Reshaping a minibinder against a phage tail assembly protein

The target, a phage tail assembly protein from Pseudomonadota, or possibly one domain of it: MTQKAAQPDQAAIALDTPIQRGEQTITDVMLRKPRSGELRGLTLNDLLHMEAGALIKLIPRISTPMLTETDMNRLDPADLTQMGTAVAGFLLPRAMKAADSLPV

The starting design, a helical minibinder of 87 residues: SEEEILRRIKERTMRFLAKIAEKFPDSKAAKQLVIVFAYLTAMDISRRELLRGLRNFRKHLKAAGILEDEELKREIDEIIREAARGL

The two are predicted to dock like this:
Amino acid sequence: MTQKAAQPDQAAIALDTPIQRGEQTITDVMLRKPRSGELRGLTLNDLLHMEAGALIKLIPRISTPMLTETDMNRLDPADLTQMGTAVAGFLLPRAMKAADSLPV
Amino acid sequence: SEEEILRRIKERTMRFLAKIAEKFPDSKAAKQLVIVFAYLTAMDISRRELLRGLRNFRKHLKAAGILEDEELKREIDEIIREAARGL
């Protein structure tokens, strides 16, 4: 049974390629919706375009367990894409997200 | 005109996105990518910004395994080539 909402303030990401930290293995990462201060130095445009450089900087600020930029630079591209779509989803305007489900 | 070219590229992009959704109806990754890029394509953006988005989108389509479909691979490459022509 899934517990994940369609557009939650959090997203659970099961990694295609686990991250190795010595003897620790990270297989799942939780991302949360960033707060405005966590977007410092980043633009909404870069994040909506899923720019790798922007994602590498943002995701460490919002991930549990906390990922480093080194982890991000070695991340499987498929996992980066999954995380990027989650991030972009957090930032889409509410009206845009609701367009498919609401009458005008 | 530049405006007409941009409109054509956006229309072609939207048809491409619809094709992805049709070919991958049960893929969460494909659905999410289509939604995000449809939003970007609908925005009032320059041709250069659309080209930037298309190139990033192609990378993410490849990462998600969607470009193993040769028709989709050819089509995104053609769209990018059209968007880049003369820039």

The site combined a hydrophobic stretch of the target, including Leu48, Met50, Leu92, Pro93 and Met96, with a polar patch of Asn45, Asp46, His49 and Glu51. Beside these ran a target helix bearing Pro77, Thr81, Thr85 and Ala88. The binder's second helix lay across the hydrophobic stretch, while its third faced the polar patch and reached Pro77. All structures and binding outcomes here were computer predictions, with nothing measured. Each candidate carried mutations in the binder and was compared with the working design, the best one up to that point.

The first candidate had alanine in place of Leu40, a second-helix residue that rested against the target's Leu48 and His49. Predicted affinity rose sharply, and this became the working design. Alanine kept the contact with Leu48 but left His49, which now formed a hydrogen bond with the binder's Asp44. The binder's Arg52 also gained one with the target's Asn45. Leucine had probably been too bulky to let these polar groups settle together.

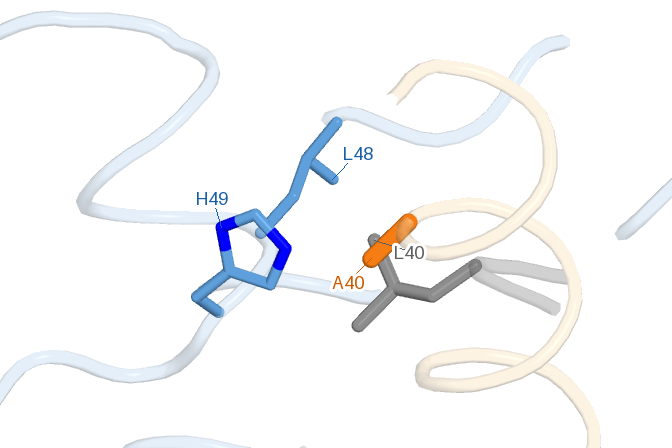
Alanine in place of Leu40 near the target's Leu48 and His49, with the old side chain gray, the new one orange and target residues blue. Throughout, dashed lines are the polar contacts of just the one model drawn; the text counts only contacts that most of the models share.

Next came glutamine in place of Arg52, which reached from the third helix to bond with Asn45 and form salt bridges with the target's Asp46 and Glu51. Computed binding went down, so arginine stayed. Glutamine found no lasting partner, and the hydrogen bonds from the binder's Asp44 and Asn56 to the target disappeared too. Losing touch with the acidic patch seemed to loosen the surrounding network.

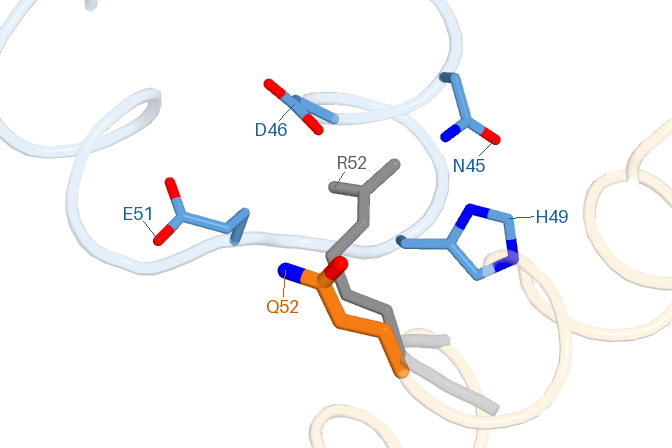
Glutamine in place of Arg52, with the target's Asn45, Asp46, His49 and Glu51.

Further along that helix, lysine was tried in place of Ala63, which sat against the target's Pro77. The mutation was predicted to be very harmful and was dropped. The complex could no longer be modelled reliably, leaving no new contacts to interpret. A long, charged side chain may simply not have fitted where a methyl group had.

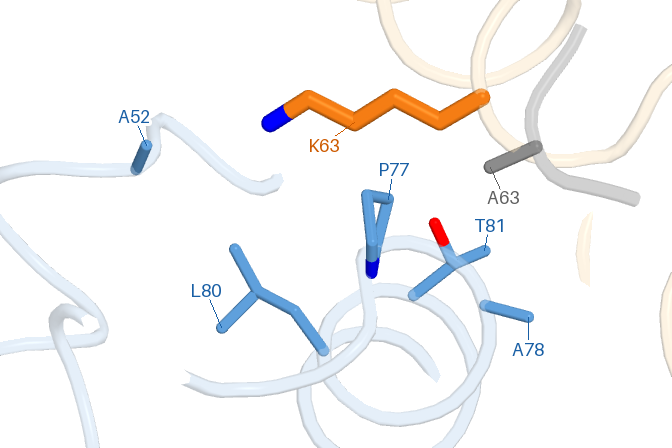
Lysine in place of Ala63, near the target's Pro77, Ala78 and Thr81.

One candidate combined serine in place of Gln32, methionine in place of Ile35 and glutamate in place of Asp44. The original residues had, respectively, grazed the target's Thr85, leaned on Leu102 and bonded to His49. The modelled interface deteriorated, and none was kept. Serine still grazed Thr85, methionine moved to Leu92 and Met96, and glutamate preserved the His49 bond, but the binder's Arg52 lost its bond to Asn45. The longer acid might have disturbed the polar patch, though no single mutation could be blamed.

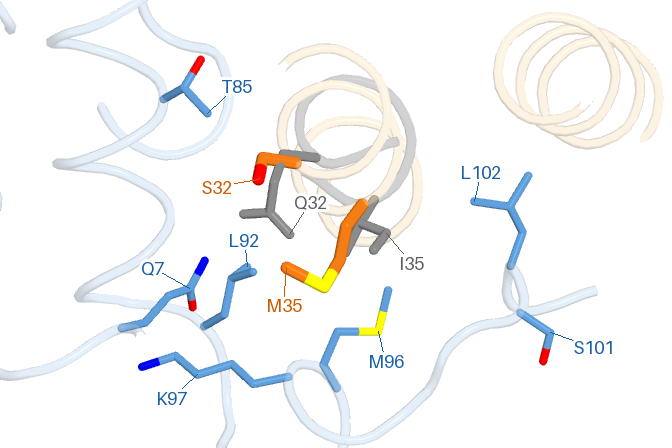
Methionine in place of Ile35 and serine in place of Gln32, with target residues including Thr85, Leu92, Met96 and Leu102.

In the first helix, valine went in place of Thr13, which had no persistent contact with the target. Predicted affinity held steady, and the working design stood. Valine also stayed clear of the target, as might be expected of a similarly sized replacement away from the interface.

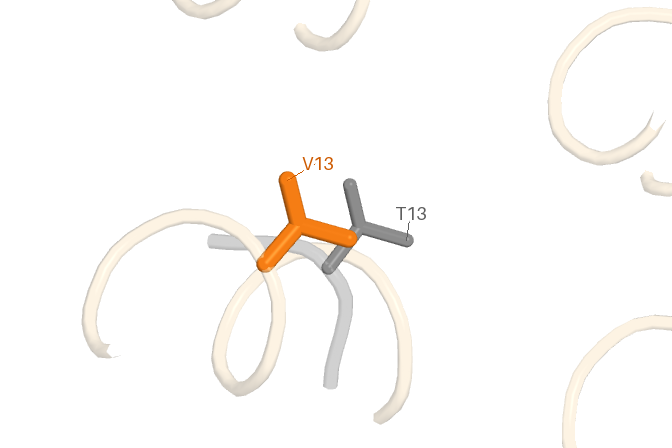
Valine in place of Thr13, with no target residue near enough to show.

Threonine was then put in place of Tyr39, whose ring spread from the second helix over the target's Leu48, Leu92, Pro93 and Met96. This was predicted to be harmless, but offered no reason to replace tyrosine. Threonine touched only Leu92 and Ala95. The ring apparently contributed less than its broad footprint suggested.

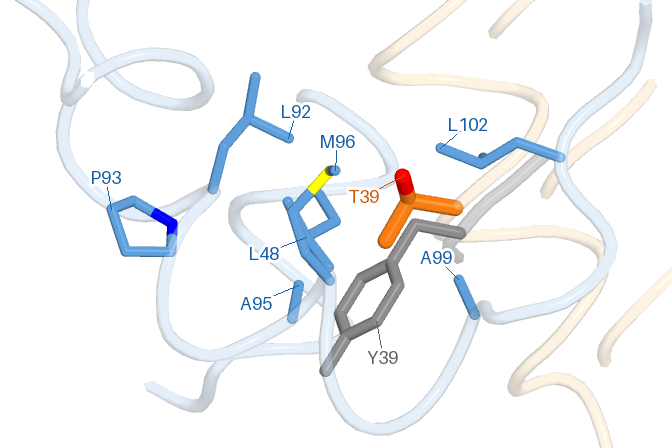
Threonine in place of Tyr39, with target residues including Leu48, Leu92, Pro93, Ala95 and Met96.

Another candidate had alanine in place of Gly53, a third-helix residue that just brushed the target's His49. Computed binding dropped steeply, and glycine was retained. The added methyl group pressed on His49, while the binder lost the contacts of Ala40 with Leu48, Asp44 with His49 and Arg52 with Asn45. Alanine usually favors a helix more than glycine does, but here it probably wedged the surfaces apart.

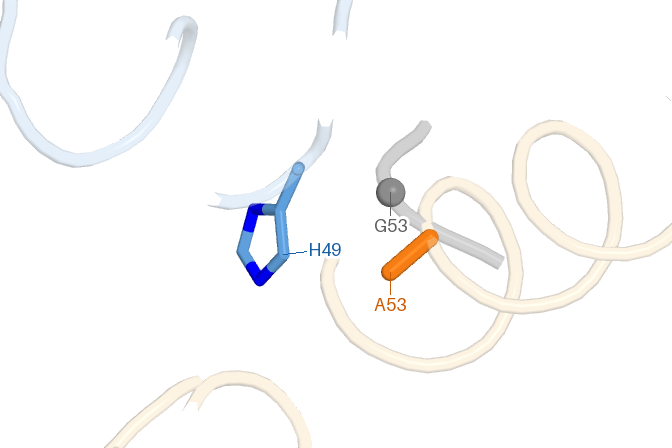
Alanine in place of Gly53, beside the target's His49.

Histidine was tried in place of Arg52, the partner of the target's Asn45, Asp46 and Glu51. Predicted affinity was essentially unchanged, and arginine remained. Histidine only skimmed Asp46 and Glu51, so the salt bridges appeared dispensable. Unlike glutamine, it left the neighboring hydrogen bonds intact, which may explain the difference between them.

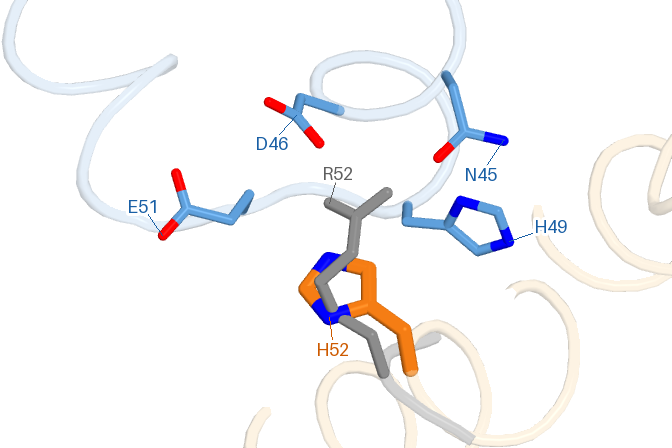
Histidine in place of Arg52, with the target's Asn45, Asp46, His49 and Glu51.

The next set was tyrosine in place of Ala21, leucine in place of Ile35 and threonine in place of Glu49. Ala21, in the first helix, had lain at the edge of the target's Leu102, Ile35 firmly against it, and Glu49 loosely by Asn45 and His49. Together they were predicted to weaken binding and were discarded. Tyrosine only brushed the target's Asp100, leucine only brushed Met96, and threonine was as loosely placed as glutamate. Giving up a firm hydrophobic contact for glancing ones was a possible cause.

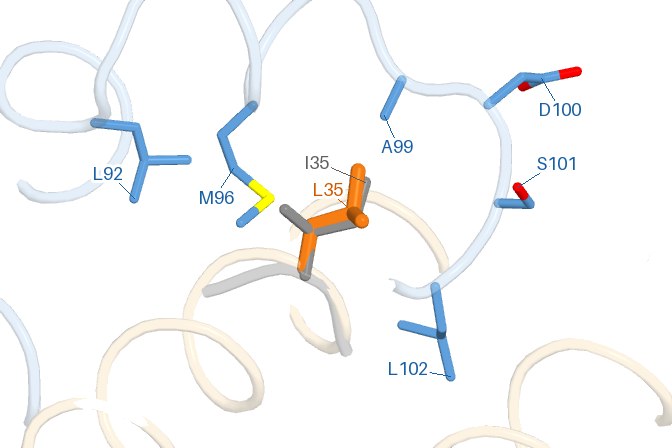
Leucine in place of Ile35, with target residues including Leu92, Met96 and Leu102.

At the binder's C-terminus, glutamine went in place of Leu87, which did not engage the target. Computed binding stayed level, and the mutation was not adopted. Glutamine made no contact either, so polarity at this end seemed to matter little.

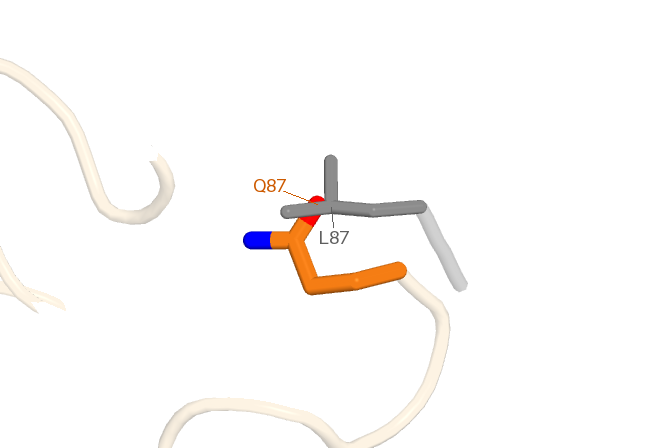
Glutamine in place of Leu87, with no target residue in range.

Leucine was then tested in place of Glu49, on the third helix at the fringe of the target's Asn45 and His49. The modelled interface neither improved nor deteriorated, and glutamate stayed. Leucine made the same faint contacts, suggesting that the charge had been doing little.

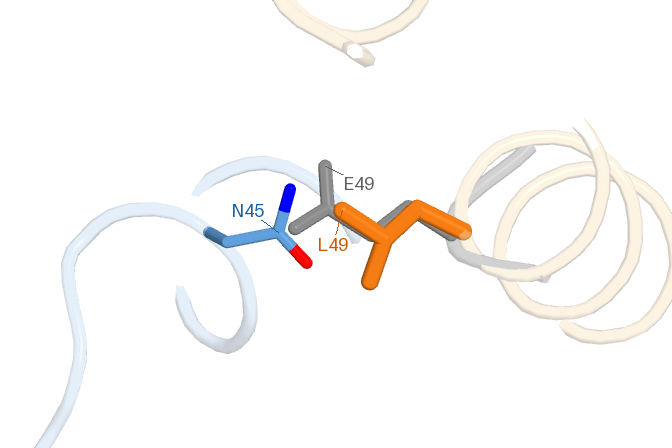
Leucine in place of Glu49, near the target's Asn45.

A further candidate brought lysine in place of Ile35, valine in place of Ala64 and proline in place of Glu70. Of the old residues, only Ile35 had a steady contact, with the target's Leu102. Predicted affinity rose, and all three mutations entered the working design. Lysine lay along the target's Leu92 and donated hydrogen bonds to the backbone of Lys97 and Ala99, a good use of its greasy stem and charged tip. Valine reached the target's Thr81 from the third helix, while proline, in the fourth, touched nothing. Either new set of contacts could have helped, but the credit could not be divided.

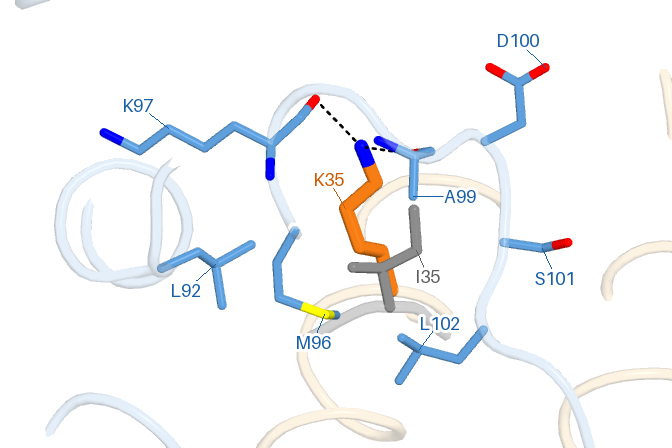
Lysine in place of Ile35, with target residues including Leu92, Lys97, Ala99 and Leu102.

The second helix then received arginine in place of Lys35, lysine in place of Phe37 and serine in place of Tyr39. Lys35 had held the target's Leu92 and nearby backbone, Phe37 had covered His49 and Met50, and Tyr39 had spanned Leu48, Leu92, Pro93 and Met96. Computed binding hardly moved, so the working design was kept. Arginine and lysine made only light contacts, and serine retained just Leu92. Perhaps in compensation, the binder's Gln32 and Val36 gained contacts with the target's Thr85, and its Met43 with Leu48.

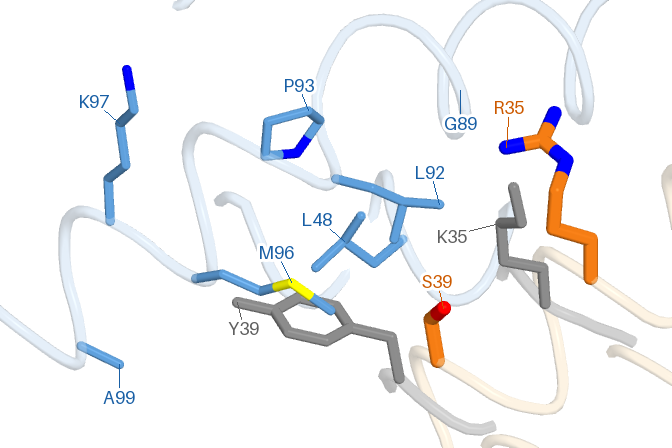
Arginine in place of Lys35 and serine in place of Tyr39, with target residues including Leu48, Gly89, Leu92 and Met96.

Another combination was glutamate in place of Phe37, leucine in place of Ala38 and valine in place of Ala63. The old residues had met the target at His49 and Met50, faintly at Leu102, and at Pro77, respectively. The modelled interface deteriorated badly, and the set was rejected. Glutamate scarcely reached His49, leucine settled on Leu102, and valine touched Pro77 and Ala78, while the binder's Val64 lost Thr81. Crowding at position 63 would agree with the earlier lysine result, although the other mutations could have contributed.

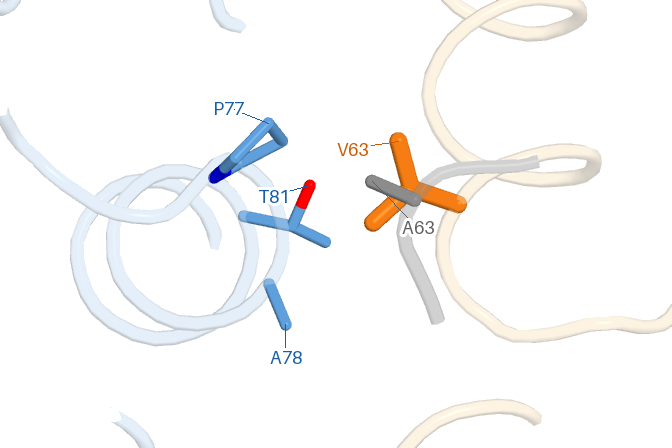
Valine in place of Ala63, with the target's Pro77, Ala78 and Thr81.

Leucine was next put in place of His60, a third-helix residue nestled against the target's Met50 and Thr81 and hydrogen-bonded to Thr81 and the Met50 backbone. Predicted affinity fell a long way, and histidine stayed. Leucine touched the same residues but could form neither bond. It probably left polar groups on the target covered and without partners.

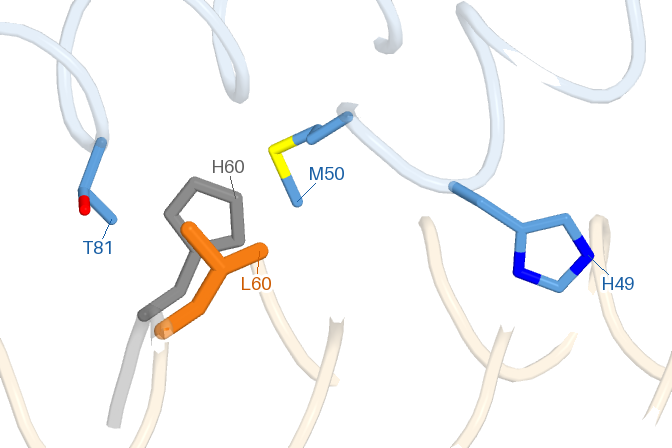
Leucine in place of His60, with the target's His49, Met50 and Thr81.

Arginine in place of Lys35 was also tried alone, replacing the residue that lay along the target's Leu92 and bonded to the backbone of Lys97 and Ala99. It was predicted to be harmless, without displacing lysine. Arginine kept the Leu92 contact but not the backbone bonds, and the binder's Arg52 drew against Glu51. Those bonds therefore seemed less important than they had looked.

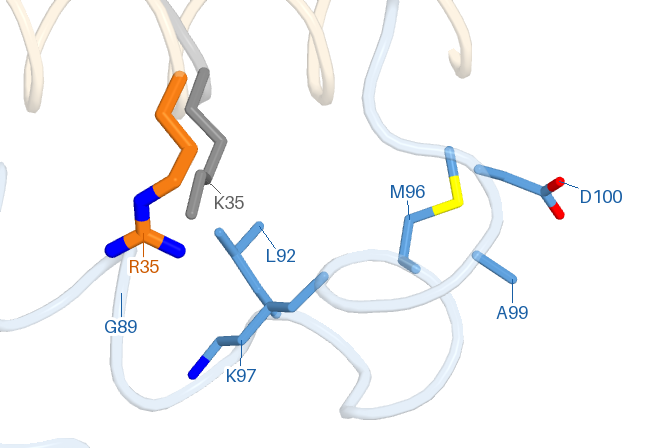
Arginine in place of Lys35, with target residues including Leu92, Lys97 and Ala99.

Near the start of the second helix, leucine went in place of Ala29, which had no regular contact with the target. Computed binding went up, and the mutation joined the working design. Leucine reached the target's Gln82 and Thr85, and the binder's Val64 gained a contact with Ala78. The larger side chain probably filled spare room against the carbon atoms of those polar residues.

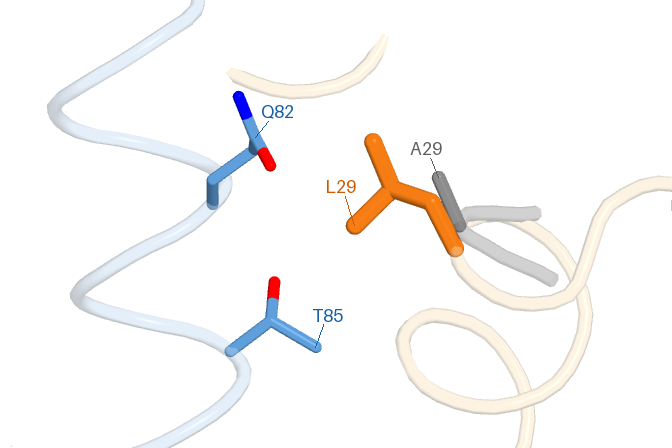
Leucine in place of Ala29, with the target's Gln82 and Thr85.

That design was given arginine in place of Tyr39, valine in place of Ala40 and alanine in place of Val64. Tyr39 had covered the target's Leu48, Leu92, Pro93 and Met96, Ala40 had touched Leu48, and Val64 had touched Ala78 and Thr81. The combination was predicted to weaken binding greatly and was set aside. Arginine gained a salt bridge to the target's Asp100 and a hydrogen bond to the Pro93 backbone, but Ala64 lost contact, and the binder's Leu29, Val34 and Lys35 each gave up a partner. Val40 pressed on His49 as leucine once had, so renewed crowding was a plausible, though unisolated, cause.

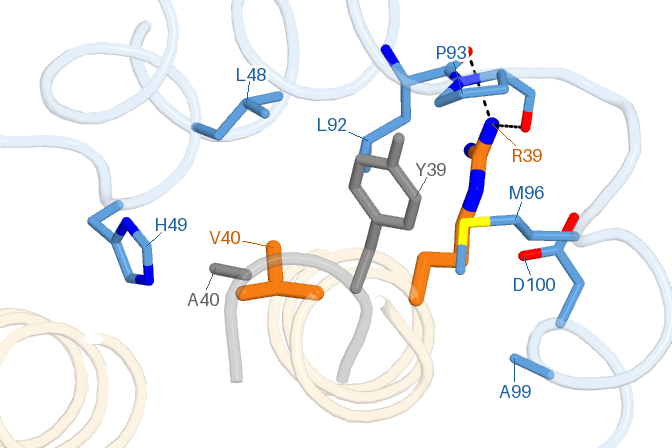
Arginine in place of Tyr39 and valine in place of Ala40, with target residues including Leu48, His49, Pro93 and Asp100.

The best design overall thus carried Leu29, Lys35, Ala40, Val64 and Pro70. Its interface was modelled with confidence, and its predicted affinity was far above that of the start.

Its sequence: SEEEILRRIKERTMRFLAKIAEKFPDSKLAKQLVKVFAYATAMDISRRELLRGLRNFRKHLKAVGILEDPELKREIDEIIREAARGL

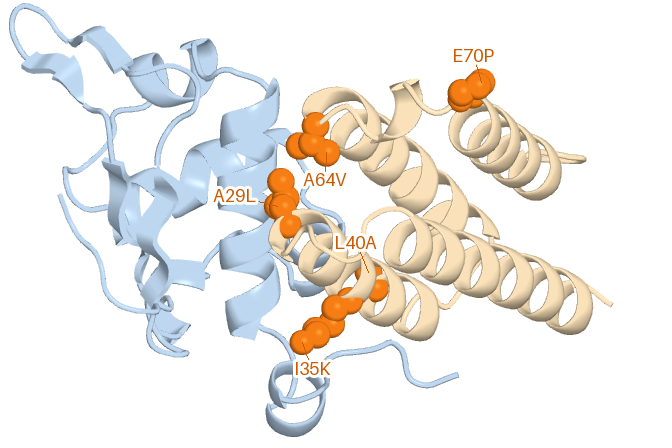
The final complex, with the target pale blue, the binder pale orange and side chains that differ from the start as orange spheres.

For this target, the predictions favored a close fit around its Leu48 and His49, with alanine at binder position 40 and glycine at 53, leaving room for Asp44 to bond to His49. They favored histidine at 60, where hydrophobic bulk did not replace hydrogen bonds to the target's Met50 and Thr81, and a small residue at 63 against Pro77. Extra hydrophobic reach was favored along the target helix from Ala78 to Thr85, through leucine at 29 and possibly valine at 64. Lysine or arginine suited position 35 beside the target's Leu92, and arginine or histidine suited 52 by the acidic patch, whereas glutamine did not. Positions 13, 39, 49 and 87 tolerated the single mutations tried. Above all, the predictions argued against added bulk at 40, 53 and 63, and against giving up the hydrogen bonds of His60.